Designing a nanobody against limonene-1,2-epoxide hydrolase

The target was a bacterial limonene-1,2-epoxide hydrolase: MKFALLAMAVAFFSPTVWSQTCTTPSEAEHRKLRTPIETVTAFSAAFPKDNGTFAIRQWFTPRTVWVNEGVSTTTGIEEALAFLNRPGKSPDITAVHFDMLAIAADGNRVLTERLDRFVRKDGSSVAAVKVMGIFEVEGDCIVAWWDYFDVNFSKKISNTQK

The starting nanobody, numbered sequentially rather than by an antibody scheme, was: QVQLQESGGGLVQAGGSLRLSCAASERTFSELVLGWYRQAPGKEREFVATINSGGITNYADSVKGRFTISRDNAKNTVYLQMNSLKPEDTAVYYCAALVFGSTFFMGYWGQGTQVTVSS

Co-folded model of the target and the binder:
Amino acid sequence: MKFALLAMAVAFFSPTVWSQTCTTPSEAEHRKLRTPIETVTAFSAAFPKDNGTFAIRQWFTPRTVWVNEGVSTTTGIEEALAFLNRPGKSPDITAVHFDMLAIAADGNRVLTERLDRFVRKDGSSVAAVKVMGIFEVEGDCIVAWWDYFDVNFSKKISNTQK
Amino acid sequence: QVQLQESGGGLVQAGGSLRLSCAASERTFSELVLGWYRQAPGKEREFVATINSGGITNYADSVKGRFTISRDNAKNTVYLQMNSLKPEDTAVYYCAALVFGSTFFMGYWGQGTQVTVSS
């Protein structure tokens, strides 16, 4: 206490580093809570919360590569969040839900067939996009994620934004 | 970048009508989800109407039966016909183009056009 006033929490020598919530492979050895499929399933189920922010902070690492084919590539948590929070929010679209149509794994790679639904606050759907996505998982962290979807929309978005 | 330009705003008496237009510069206009949104002073921007590429429309409850959204893909233009206008319809009206990817969407917005309904 005294020393601490405070608390320094200071103490802590890597408080910011410890804020990562998913477990690297070496730390996961003692905890082993999820398989790669379970990791992607949990990430997907969490994605609607805070419009993806919660899920990205919980499952990405500082080096995670996220590719939206033909549109963007981000590295790490902050670039991913900046992409999700780009201008152009519609006040009536509050969440994206991943409807998992099929999921399979080959080692640490998880292959998904999804219908990604954009919903209003009342739960009604504004749009749905069919997506084929591949994740790589290490420990219970997502370290890479590729999504493939209608290339005509992807190319148009990329061209008009740049 | 999708560029949108609204026109047709102005001052109108309660019970009157206005037709807003929004021209888009995008050659794949027919594939976009298009919409109208509005923002009254001191309030958040709110949904008014959308129309998808297949012509399916959705409206906010407050405007159903009075407003009609339509699109003309040959002219790259979306319209909002506003009938039976009320003072509470007073707002800046924004045209929007919504483009959807896998986990994200992009909204492109016009500059806005003022609609003022006097009692």
């Amino acid at each position: 206490m005294k020393f601490a006033l405070l608390a320094m929490a200071v103490a802590f020598f890597s408080p910011t580093v410890w804020s990562q919530t998913c477990t690297t492979p070496s730390e996961a050895e003692h905890r082993k809570l999820r398989t790669p499929i379970e990791t992607v399933t949990a990430f997907s189920a969490a994605f609607p919360k805070d419009n993806g922010t919660f899920a990205i902070r919980q499952w990405f690492t500082p080096r995670t590569v996220w590719v939206n084919e033909g549109v963007s590539t981000t590295t790490g948590i902050e670039e991913a969040l900046a992409f999700l929070n780009r201008p152009g929010k519609s006040p009536d679209i509050t969440a994206v839900h991943f409807d998992m149509l099929a999921i399979a794994a080959d080692g640490n790679r998880v292959l998904t067939e999804r219908l990604d639904r954009f919903v209003r606050k009342d739960g009604s759907s504004v749009a749905a996009v069919k997506v084929m996505g591949i994740f790589e998982v290490e420990g219970d962290c997502i370290v890479a994620w590729w999504d493939y979807f209608d290339v005509n929309f992807s190319k148009k978005i990329s061209n008009t934004q740049k | 970048q999708v560029q949108l330009q609204e026109s047709g705003g102005g001052l109108v008496q309660a019970g009157g009508s206005l037709r807003l237009s929004c021209a888009a510069s995008e050659r794949t206009f027919s594939e976009l989800v298009l919409g109208w949104y509005r923002q009254a002073p001191g309030k958040e921007r709110e949904f008014v109407a959308t129309i998808n590429s297949g012509g399916i429309t959705n409206y906010a409850d407050s405007v159903k039966g009075r407003f009609t959204i339509s699109r003309d893909n040959a002219k790259n233009t979306v319209y909002l016909q506003m009938n039976s206008l009320k003072p509470e319809d007073t707002a800046v009206y924004y045209c929007a183009a919504l483009v959807f990817g896998s986990t994200f969407f992009m909204g492109y917005w016009g500059q806005g056009t003022q609609v003022t309904v006097s009692s």

All structures and binding effects described here were predicted by computer, with nothing measured in the lab.

The first round changed F to P at position 100, in the nanobody's CDR3 loop, and the modelled interaction got weaker. F100 had rested against the target's I93, F118 and A127, while the proline variant could not be placed reliably. Proline removes the aromatic ring and restricts the backbone, and either effect may have mattered. The starting design remained the parent sequence.

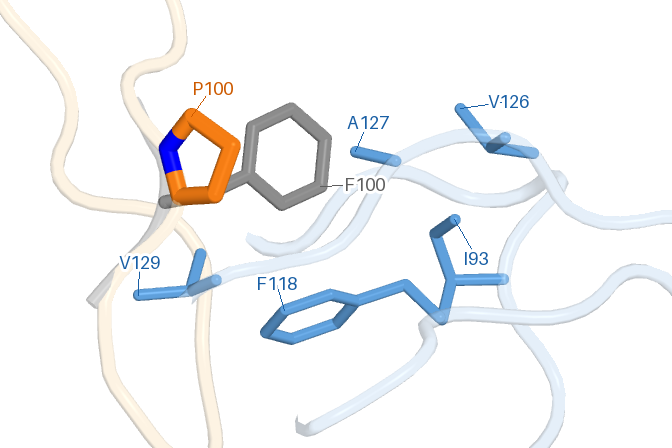
F to P at position 100 near target I93, F118 and A127, with the old side chain gray, the new one orange and target residues blue. Each close-up shows one of several predicted models, with close polar atoms joined by dashes; the discussion ignores those that don't recur across predictions.

Round two changed N to D at position 58, in CDR2, and computed binding went up sharply. N58 had only grazed the target's R120, but aspartate settled against it and formed a salt bridge. The two side chains are nearly the same shape, so the negative charge probably made the difference. The binder's V99 also gained contact with target F153. This variant became the parent sequence.

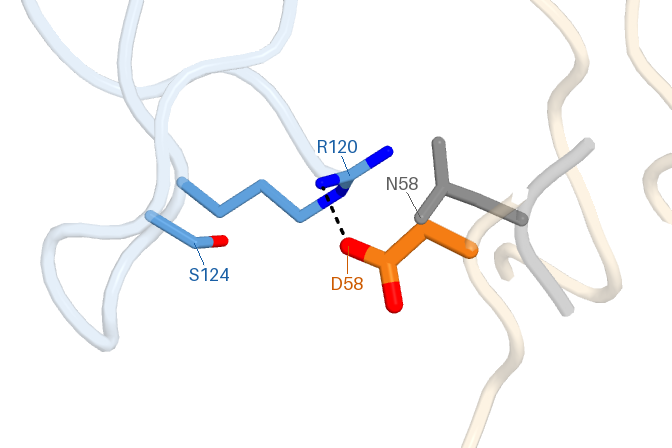
N to D at position 58, with target R120 and S124.

In round three, F to G at position 104 of CDR3 was predicted to diminish binding greatly. The ring had nestled among the target's N68, V71, F83 and F149, and without it no dependable binding arrangement emerged. Glycine presumably left this largely hydrophobic pocket unfilled, and the mutation was dropped.

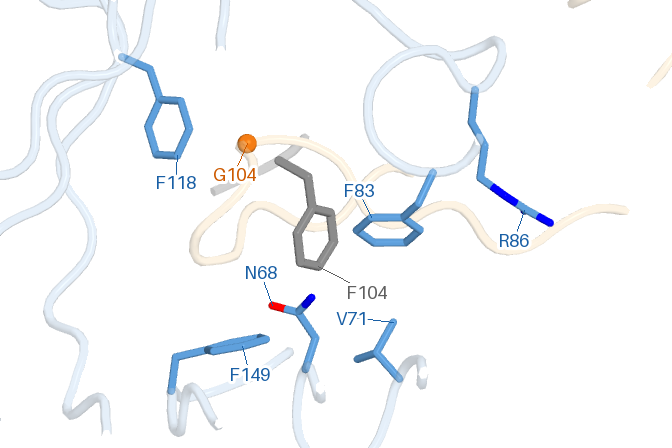
F to G at position 104, with target N68, V71, F83 and F149.

Round four tried F to E at position 104, and the modelled interaction got much weaker. Of the ring's target partners, glutamate kept only F83, although it added a salt bridge to R86. The nanobody shifted, and its Y37 lost a hydrogen bond to target S90. A charge pair apparently could not replace the aromatic packing, so F104 stayed.

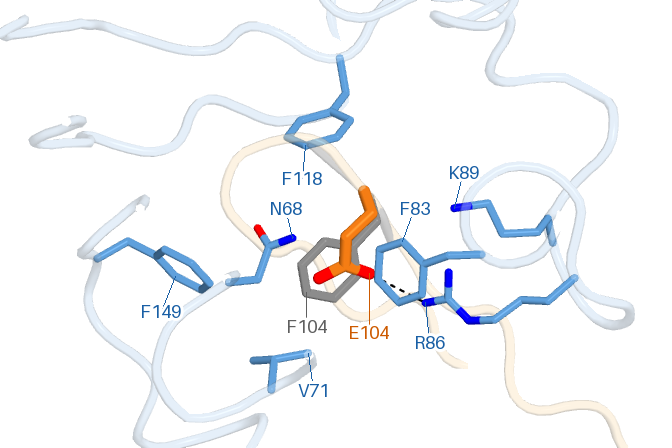
F to E at position 104, with target V71, F83, R86 and F149.

With T to S at position 28, in CDR1, round five left computed binding essentially unchanged. Threonine had made no lasting contact, and serine merely brushed the target's I157. Elsewhere, the binder's Y37 traded its hydrogen bond to target S90 for packing, and the backbone of its F105 gained one to target R86. The parent sequence was kept.

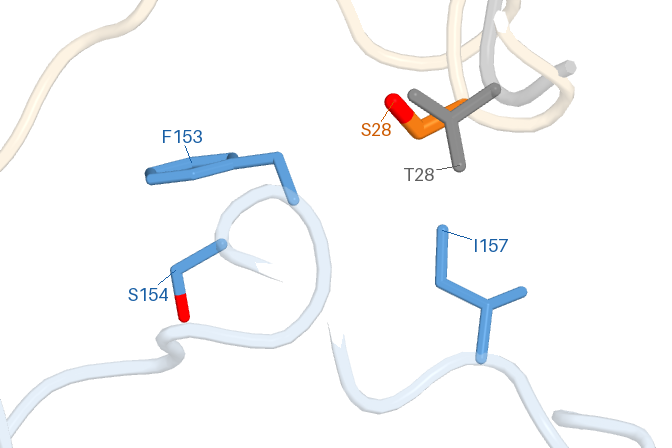
T to S at position 28, with target F153, S154 and I157.

Round six changed F to G at position 100, and computed binding went down steeply. The packing against target I93, F118 and A127 gave way to a complex that could not be modelled with confidence. Glycine loosens a backbone where proline stiffens it, which suggested that the missing ring was their shared problem. F100 was retained.

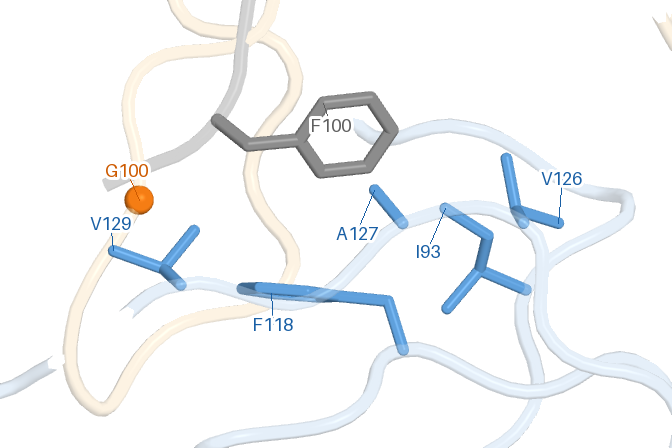
F to G at position 100, with target I93, F118 and A127.

Round seven repeated F to P at position 100, now in the parent sequence carrying D58, and the modelled interaction got far weaker. Once again, removing the ring from target I93, F118 and A127 left the nanobody's placement uncertain. The salt bridge in CDR2 evidently could not compensate, and the mutation was discarded.

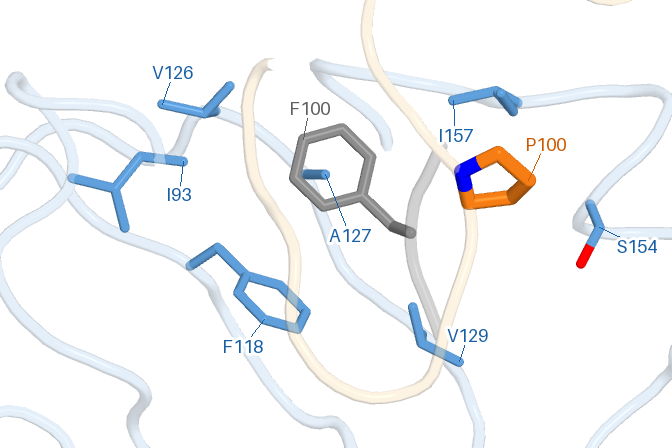
F to P at position 100, with target I93, F118, A127 and I157.

In round eight, T to S at position 103 of CDR3 was predicted to boost binding. Threonine had touched the target's F47, W66, F98 and W145, and serine, a methyl group smaller, kept all but W66. New hydrogen bonds linked the binder's F105 backbone to target R86 and its W109 to the backbone of target G88, while its Y37 went from hydrogen bonding with target S90 to packing against it. The smaller side chain may have let the loop sit more comfortably. S103 joined D58 in the parent sequence.

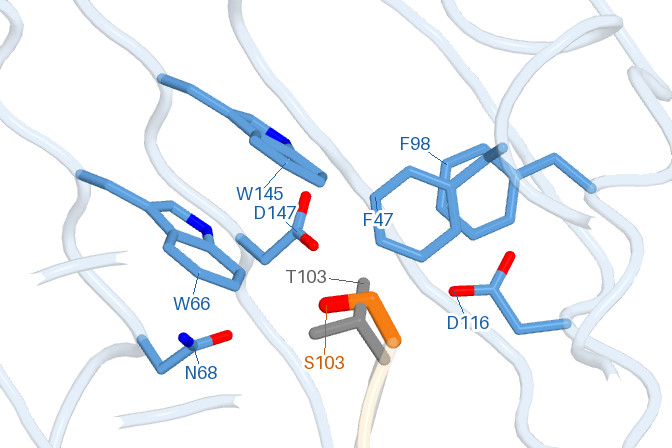
T to S at position 103, with target F47, W66, F98 and W145.

Round nine changed D to F at position 58, and computed binding went down by a wide margin. Aspartate had held a salt bridge to target R120 and, by this stage, a hydrogen bond to S124. Phenylalanine still leaned on R120 but made neither bond, supporting the idea that charge mattered more here than bulk. The binder's E31 also replaced its V99 against target F153. D58 was kept.

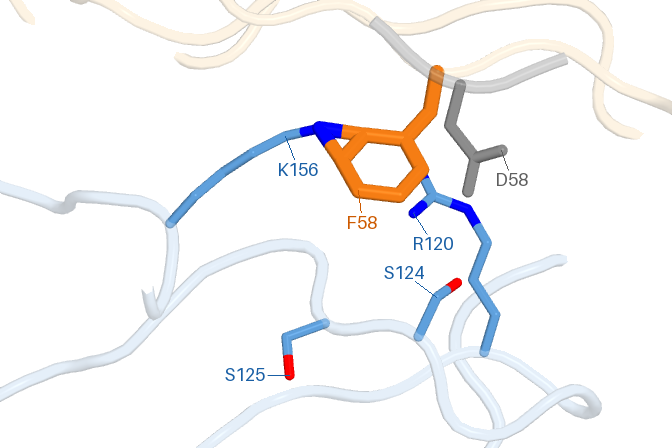
D to F at position 58, with target R120 and S124.

After V to I at position 33, in CDR1, the modelled interaction got weaker in round ten. Both side chains only skimmed the target's V126 and A127, and the binder's Y37 switched back from packing against target S90 to hydrogen bonding with it. These contacts did not explain the decline. Valine stayed.

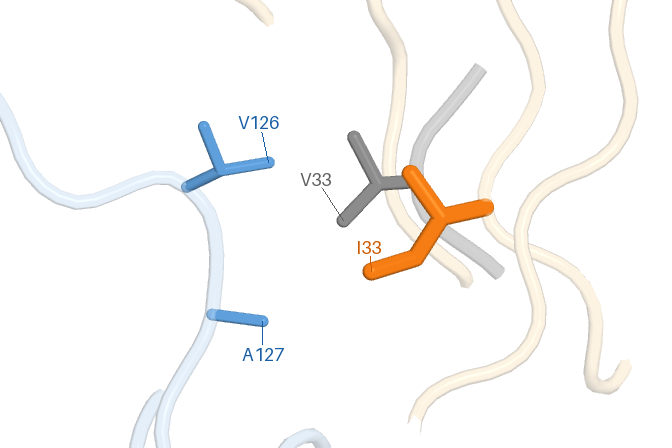
V to I at position 33, with target V126 and A127.

Round eleven changed F to Y at position 105, in CDR3, and computed binding went up. Tyrosine preserved the ring's contacts with target K89, S90, I93 and F118, and hydrogen bonded to the S90 backbone, though the earlier backbone bond to R86 disappeared. The added hydroxyl plausibly supplied a polar anchor without sacrificing packing.

Nearby, the binder's L98 gained contact with target S90, its M106 met target R86, and its Y37 exchanged packing for a hydrogen bond to S90. Its G107 lost a backbone hydrogen bond to target G88. Y105 was carried forward with D58 and S103.

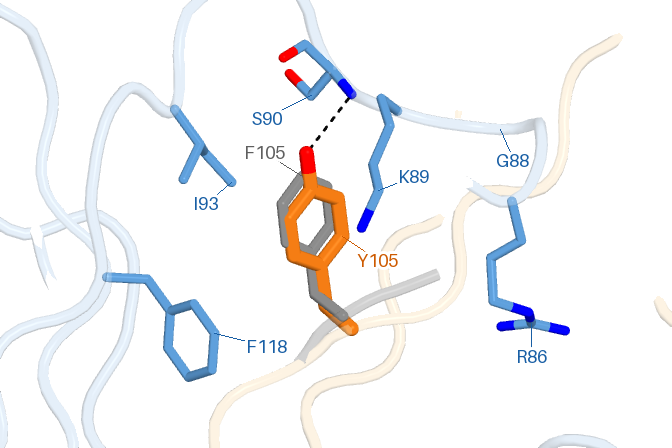
F to Y at position 105, with target K89, S90, I93 and F118.

In round twelve, S to Y at position 102 of CDR3 was predicted to diminish binding severely. Serine had hydrogen bonded to the target's N68 and D147 while fitting against V131, D147 and F149. The tyrosine variant found no convincing fit, most likely because the ring was too large for that space. The parent sequence kept S102.

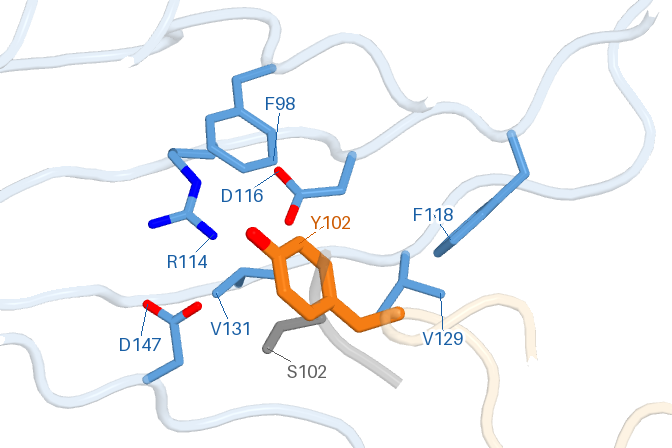
S to Y at position 102, overlaid on the parent's pose, with target D116, V131 and D147.

Round thirteen changed V to G at position 99, in CDR3, and the modelled interaction got weaker. Valine had lain against F153, K156 and I157 on a target helix, whereas glycine scarcely reached F153. The binder's L32 picked up contact with F153, but its M106 lost target R86. Reduced packing along the helix was a likely cause, and V99 remained.

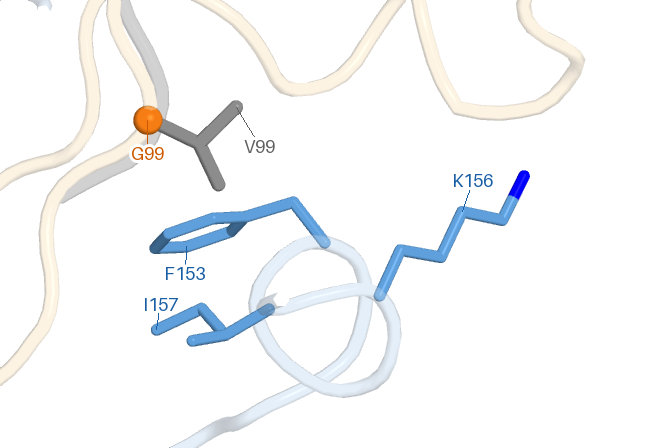
V to G at position 99, with target F153, K156 and I157.

With S to D at position 103 in round fourteen, computed binding went down heavily. In the parent sequence, serine had touched target F47 and F98 and made a backbone hydrogen bond to D116. Aspartate contacted target W66 and F98 and hydrogen bonded to W66, but it sat close to the negatively charged D147, and the nanobody moved. Repulsion probably outweighed the new bond, and serine was retained.

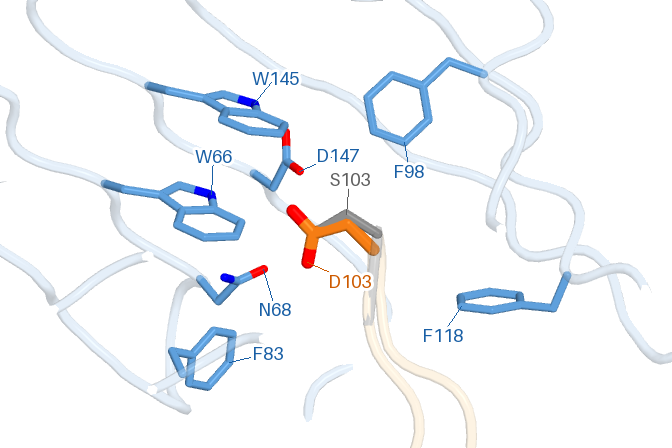
S to D at position 103, with target W66, F98 and D147.

Round fifteen tried F to I at position 100, and the modelled interaction got much weaker. The ring had covered target I93, F118, V126 and A127, while the isoleucine variant had no trustworthy placement. Hydrophobic character alone seemed insufficient, perhaps because a branched side chain lacks a ring's reach and flat face. The mutation was set aside.

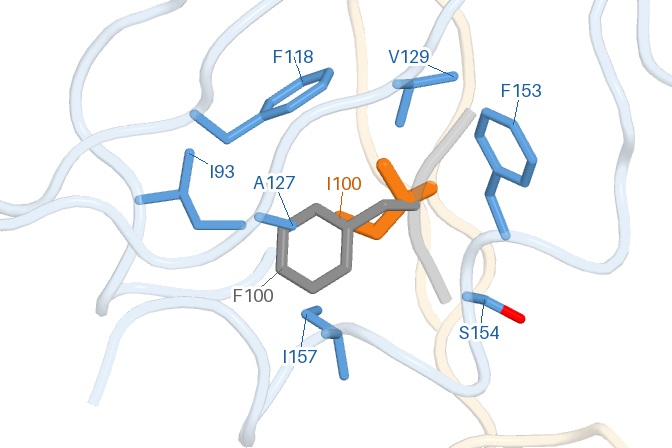
F to I at position 100, with target I93, F118 and A127.

In round sixteen, Y to R at position 105 was predicted to diminish binding sharply. Tyrosine had packed along target K89, S90, I93 and F118 and bonded to the S90 backbone, but with arginine the bound arrangement was uncertain. A flexible, charged side chain was probably a poor substitute where both phenylalanine and tyrosine had fitted. Y105 stayed.

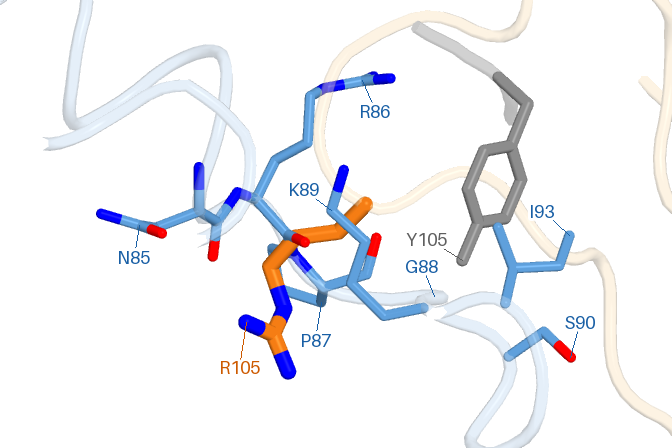
Y to R at position 105, overlaid on the parent's pose, with target R86, K89, S90 and I93.

Round seventeen changed F to R at position 100, and computed binding went far down. Phenylalanine had sat on the nonpolar surface of target I93, F118, V126 and A127, and arginine yielded no reliable complex. Like proline, glycine and isoleucine, it apparently could not reproduce the ring's fit, and its charge may have added a penalty. The parent sequence was unchanged.

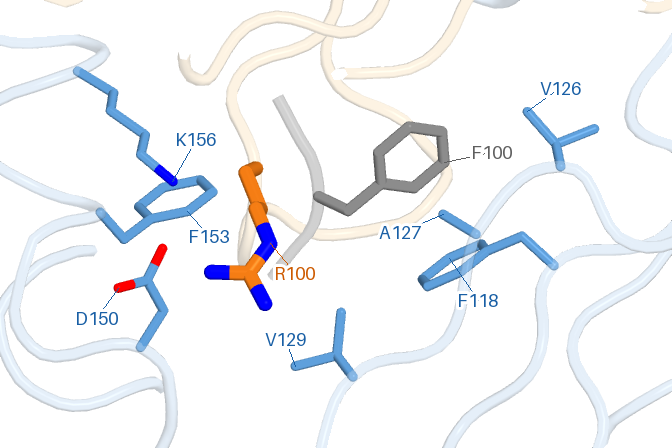
F to R at position 100, overlaid on the parent's pose, with target F118, V126 and A127.

The best design combined N to D at position 58, T to S at position 103 and F to Y at position 105. Its modelled interaction was far stronger than the starting design's, and its interface was predicted with confidence.

Its sequence was: QVQLQESGGGLVQAGGSLRLSCAASERTFSELVLGWYRQAPGKEREFVATINSGGITDYADSVKGRFTISRDNAKNTVYLQMNSLKPEDTAVYYCAALVFGSSFYMGYWGQGTQVTVSS

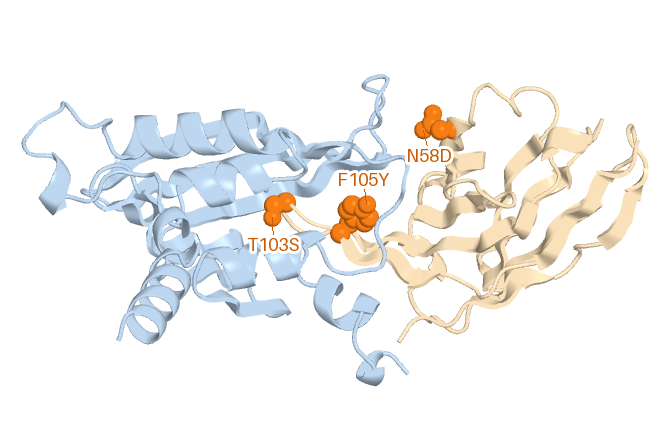
The whole final complex, with the target pale blue, the binder pale orange and the side chains that differ from the start as orange spheres.

Against this target, the predictions favored a CDR3 that combined aromatic rings with small polar residues. They preferred phenylalanine at position 100, against target I93, F118, V126 and A127, and at position 104, among target V71, F83 and F149. Tyrosine suited position 105, where it could both pack and bond to the target's S90 backbone. Serine was favored at position 102, hydrogen bonding to target N68 and D147, and at position 103, beside target F47 and F98. Around this core, the models favored valine at position 99 against the target helix and a negative charge at position 58 facing target R120.

The predictions argued against removing any of those rings, even in exchange for a salt bridge at position 104. They also disfavored bulk at position 102, an acid at position 103, glycine at position 99, isoleucine at position 33 and a hydrophobic ring in place of D58.